Side-chain swaps in a minibinder against cobalt-precorrin-6Y C(15)-methyltransferase

The target was bacterial cobalt-precorrin-6Y C(15)-methyltransferase.

Target sequence: MRDSEFIRAKVPMTKEEVRAISLDKLELHRAKRMLDVGSGTGSVTIQAARTYPELEVVAVERNEDAVALTQENIQHFGCHNVRLHQGLAPIELEGSFDAIFVGGTGGNMQEIFDWCAQLMEPGGRLVLNFILLENALEAAQIAEQMDWEDLEIVSIQASRWTAIGKGHYFKPQNPTIIVSCKKKEREAN

Starting binder sequence: QFVLTEEEMEEFMEVLEEDVEEFEEIFEYQIDDGDEEEMRLYLQQFMRFLQQNIQLVLQAFAAQQ

All structures and binding outcomes here were predicted, and none was confirmed by experiment.

Introduced into the starting binder, which served as the first template, I26F and N53F were a large setback for predicted binding. In helix 1, F26 kept the isoleucine's contact with target P12 but lost target I131. In helix 2, F53 lay against target Y169 and K171 instead of P172, and binder L56 lost its contact with Y169. The rings may have been too bulky, though neither was tested alone.

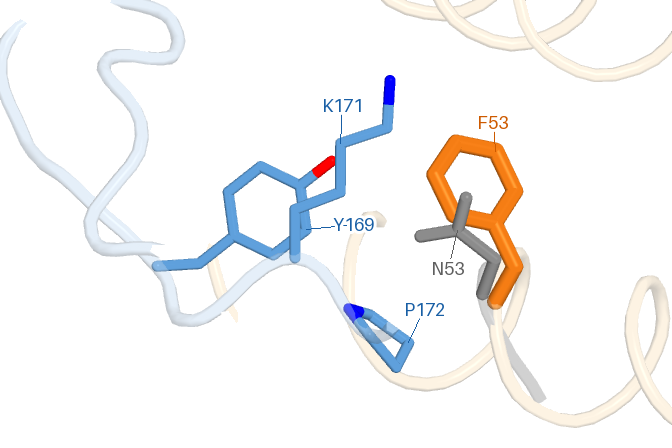
N53F beside target Y169, K171 and P172, with the old side chain gray, the new one orange and target residues blue. Here and below, any dashes link polar atoms that lie close in one sampled model; the text follows the consensus of the predictions, so the two can differ.

The model said that E18S and E22R, both in helix 1, weakened the interface. Binder E18 had formed a salt bridge with target K171, which serine scarcely reached. Binder E22 had paired with target K15 and hydrogen-bonded to target N174, whereas arginine put a positive charge beside K15. Lost attraction and added repulsion probably both contributed.

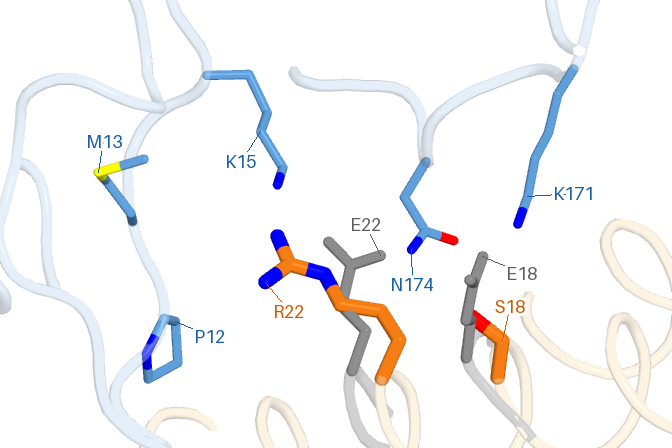
E18S and E22R with target K15, K171 and N174.

With D19E and I26G in helix 1, the mutant was predicted to bind more loosely than the template. The longer E19 reached target K171 for a salt bridge, but glycine gave up nearly all the packing on target P12 and I131. Binder Q30 picked up I131, while binder Y29 lost target N63. The missing side chain, or glycine's poor helix propensity, plausibly outweighed the new bridge.

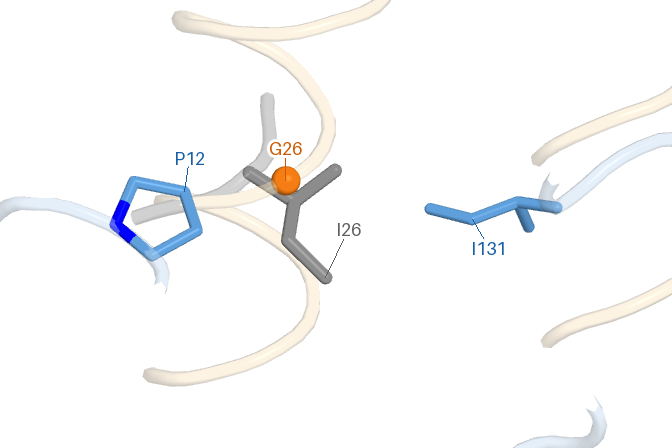
I26G with target P12 and I131.

Given E25G and N53T, computed binding stayed about level, and the template was kept. Binder E25 in helix 1 had rested on target K10 and P12, and binder N53 on target P172, but the replacements only grazed these partners. New contacts may have compensated: binder D19 paired with target K171, and binder Y29 met target K10 and hydrogen-bonded to target D65.

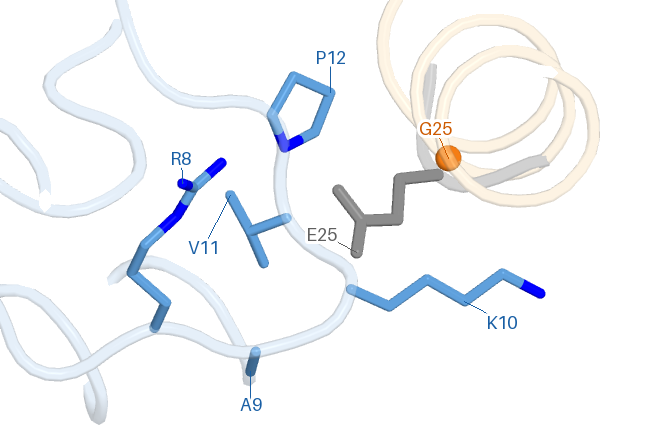
E25G along the target stretch from R8 to P12.

Placed in helix 2, Y42P and F61L were a severe setback for modelled binding. Binder Y42 had covered target I131 and L132, and binder F61 had leaned on target I164. The mutant could not be positioned reliably on the target, so its contacts were unknown. Proline, which lacks the amide hydrogen needed within a helix, was the likelier cause, but the swaps were not separated.

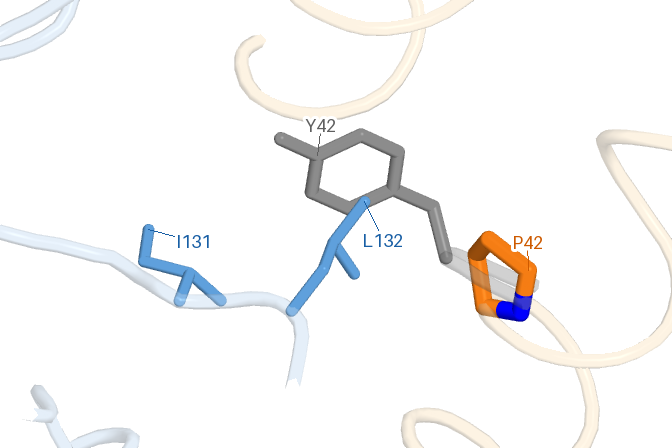
Y42P with target I131 and L132.

According to the model, F49L in helix 2 left the interface about as strong as before. Leucine touched the same target residues as phenylalanine, P172, Q173 and N174, suggesting that this site did not require an aromatic ring. Binder Q45 lost its hydrogen bond to the backbone of target I131, while binder D19 and Q52 gained contacts with target K171 and P172, respectively. The swap was not retained.

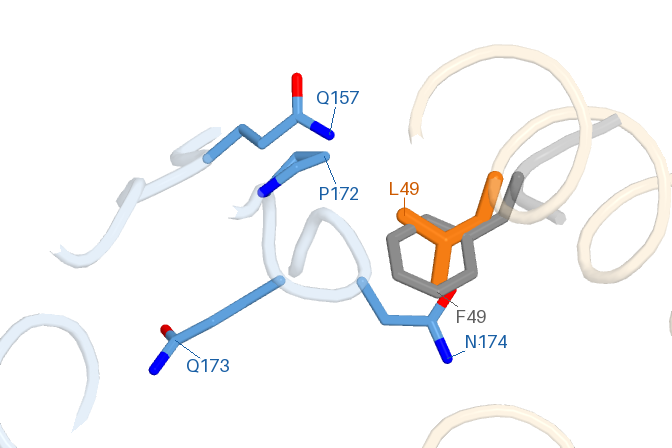
F49L with target P172, Q173 and N174.

The mutant carrying Q52S and N53Y in helix 2 was predicted to be a far looser binder than the template. Serine gave up only marginal contacts with target Q157 and P172. Tyrosine kept target P172, added K171, and both packed against and hydrogen-bonded to Y169. Yet binder L56 again lost target Y169, as with F53, hinting that a large ring here crowded its neighbour.

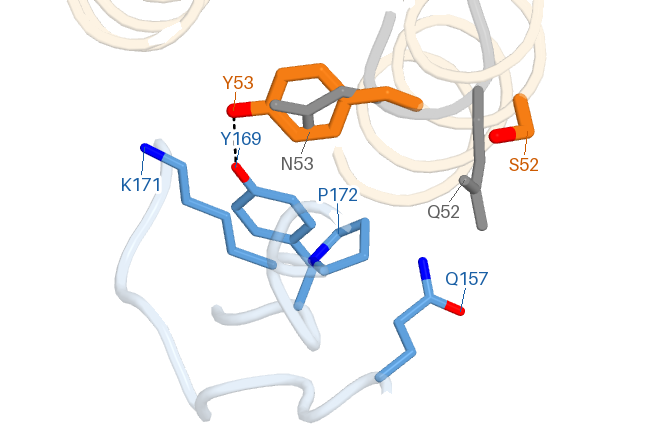
N53Y and Q52S with target Q157, Y169, K171 and P172.

Expected binding, given E25K and I26Q, held roughly steady, and neither swap was kept. Binder K25 still lay on target K10 but left P12, and its new hydrogen bond to the backbone of target A9 may have offset repulsion from target R8. Binder Q26 preserved the packing on target P12 and I131, so a polar side chain of suitable reach seemed acceptable there.

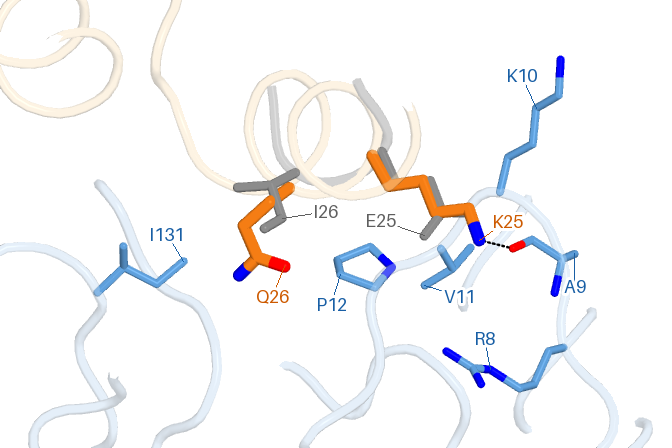
E25K and I26Q with target R8, A9, K10, P12 and I131.

Introduced alone, E25N was a neutral change for predicted binding and was set aside. The shorter, uncharged asparagine stayed on target K10 and lost P12, while binder E38 gained packing on target L132. The negative charge at binder position 25 thus appeared dispensable.

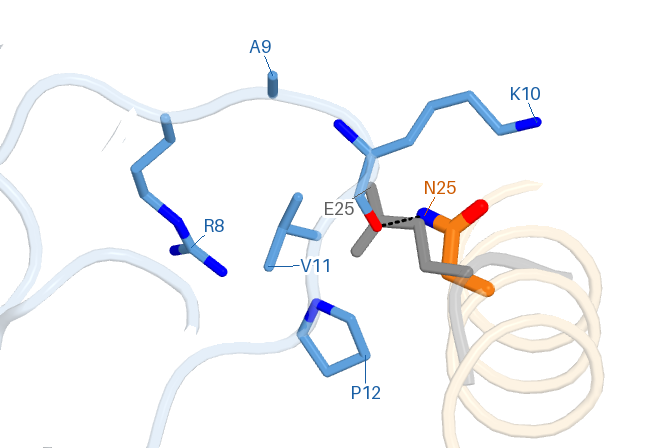
E25N with target K10, V11 and P12.

The model indicated that E25M and I31F, both in helix 1, strengthened the interface. Methionine kept the glutamate's contacts with target K10 and P12 and added V11. Binder I31 had made no consistent contact, whereas phenylalanine reached target I131 and L132. Both swaps plausibly buried more nonpolar surface, and neither could be credited alone. This mutant became the template.

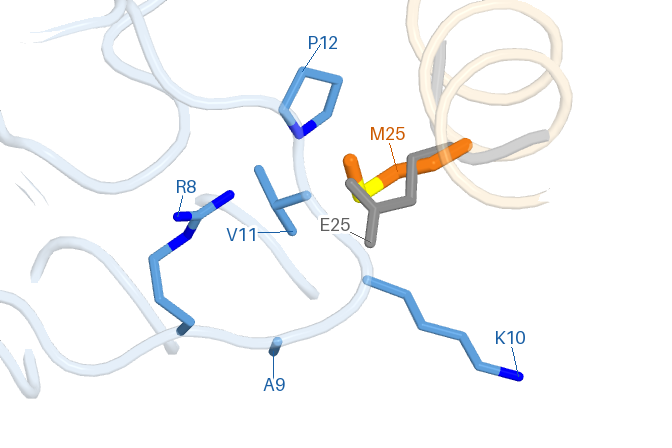
E25M with target K10, V11 and P12.

With Q30Y in helix 1, the mutant was expected to bind about as tightly as the new template. Glutamine had only brushed target I131, while tyrosine settled against target P12 and I131 and hydrogen-bonded to the backbone of G103. Binder Q45 lost its packing on I131, so one contact may simply have replaced another. The template stood.

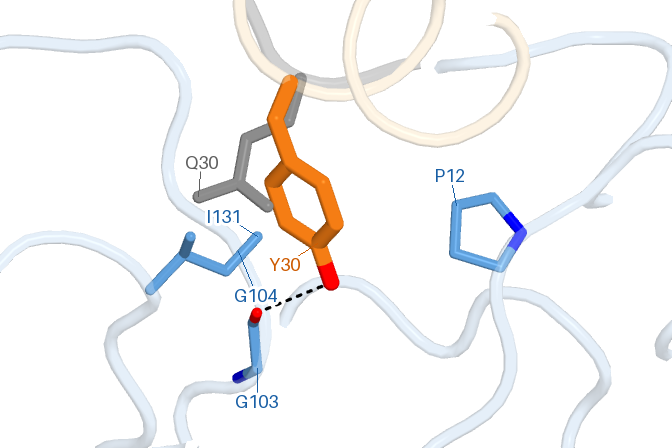
Q30Y with target P12, G103 and I131.

Given L41Y in helix 2, predicted binding dropped, and the leucine was kept. It had spanned target L132 and E134, but tyrosine held only L132. Binder Q45 also lost packing on target I131, although binder D19 gained a salt bridge to target K171. The long, flat ring apparently fitted this site less well than a compact, branched chain.

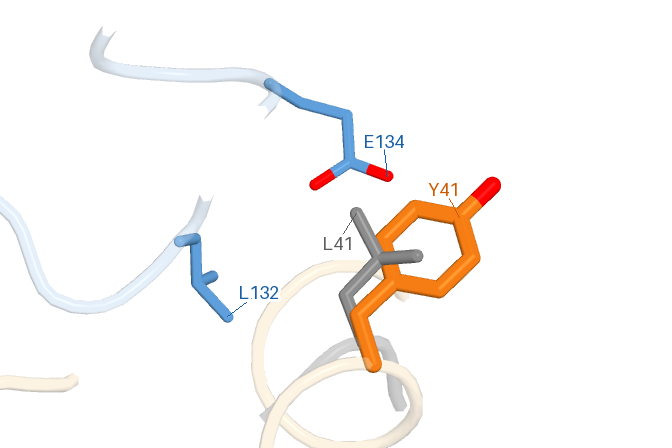
L41Y with target L132 and E134.

Introduced into helix 2, Q52Y was neutral for computed binding and was not carried forward. Glutamine had skimmed target Q157, and tyrosine rested on target P172 instead. Binder F49, N53 and L56 already contacted that proline, perhaps leaving little to gain.

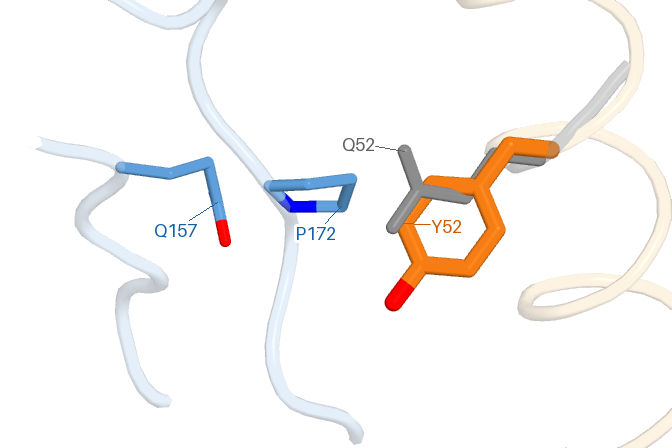
Q52Y with target Q157 and P172.

In the model, N53H strengthened the interface with the target. Asparagine had touched only target P172, while histidine also packed against Y169 and K171 and hydrogen-bonded to Y169. Binder F61 gained target G165 as well. Tyrosine at position 53 had made the same contacts as histidine, but this time binder L56 stayed on Y169, suggesting that the smaller ring fitted without crowding. This mutant became the template.

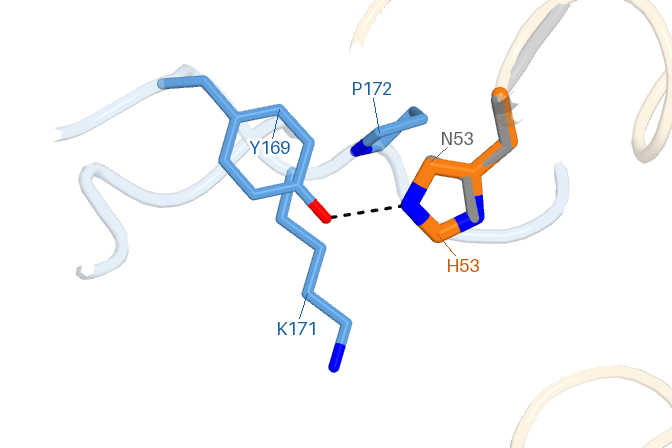
N53H with target Y169, K171 and P172.

The mutant combining Q30Y and Q45N was predicted to bind about as tightly as that template and did not replace it. Binder Y30 lay against target P12, G104 and I131 and again bonded to the G103 backbone. In helix 2, the shorter N45 touched target L132 but gave up glutamine's packing and backbone hydrogen bond at I131. Binder Q52 gained a hydrogen bond to target Q157, and binder F61 lost target G165. Gains and losses seemed to cancel.

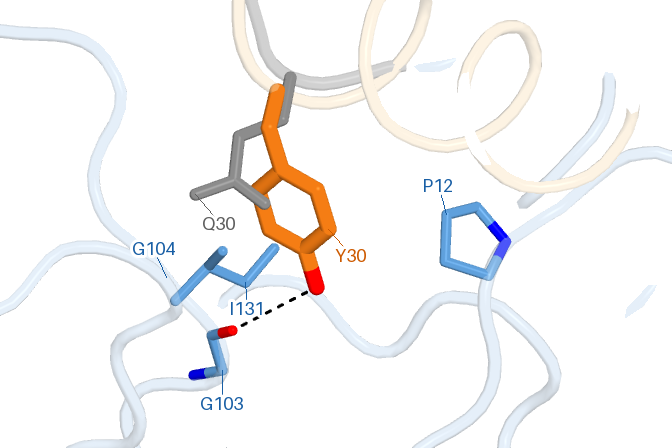
Q30Y with target P12, G103, G104 and I131.

The best design overall carried E25M, I31F and N53H. Its interface was modelled with confidence, and its predicted binding was far better than that of the starting binder.

Final binder sequence: QFVLTEEEMEEFMEVLEEDVEEFEMIFEYQFDDGDEEEMRLYLQQFMRFLQQHIQLVLQAFAAQQ

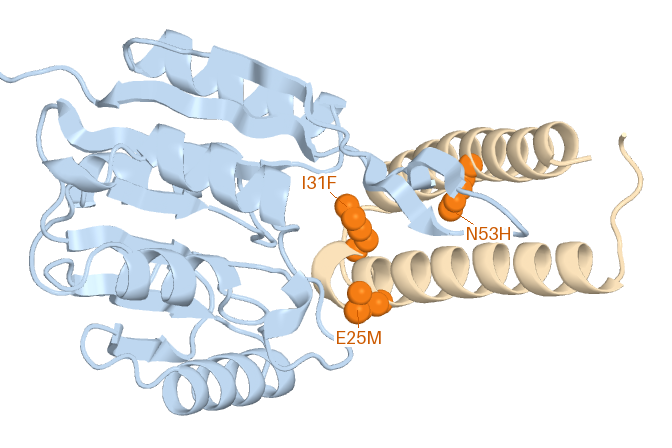
The whole final complex, with the target pale blue, the binder pale orange and the side chains from E25M, I31F and N53H as orange spheres.

In helix 1, the predictions favored nonpolar packing alongside complementary charge. Binder M25, I26 and Y29 covered the target loop around P12, and F31 reached target I131 and L132, with M25 and F31 supported only as a pair. Acidic side chains at binder positions 18 and 22 suited target K171 and K15. Binder E28 and D33, never varied, formed further salt bridges to target K10 and R62.

In helix 2, the predictions favored leucine over tyrosine at binder position 41, beside Y42 and Q45 on the same I131 and L132 patch of the target. Position 49 accepted phenylalanine or leucine. Position 53 did best with histidine, a small hydrogen-bonding ring that shared target Y169 with binder L56, while binder V57 and F61 covered target I164. The changes to avoid, each seen only alongside a second swap, were phenylalanine or tyrosine at 53, glycine or phenylalanine at 26, loss of the acids at 18 and 22, and proline at 42. Extra contacts from tyrosine at 30 or 52 brought no clear gain in predicted binding.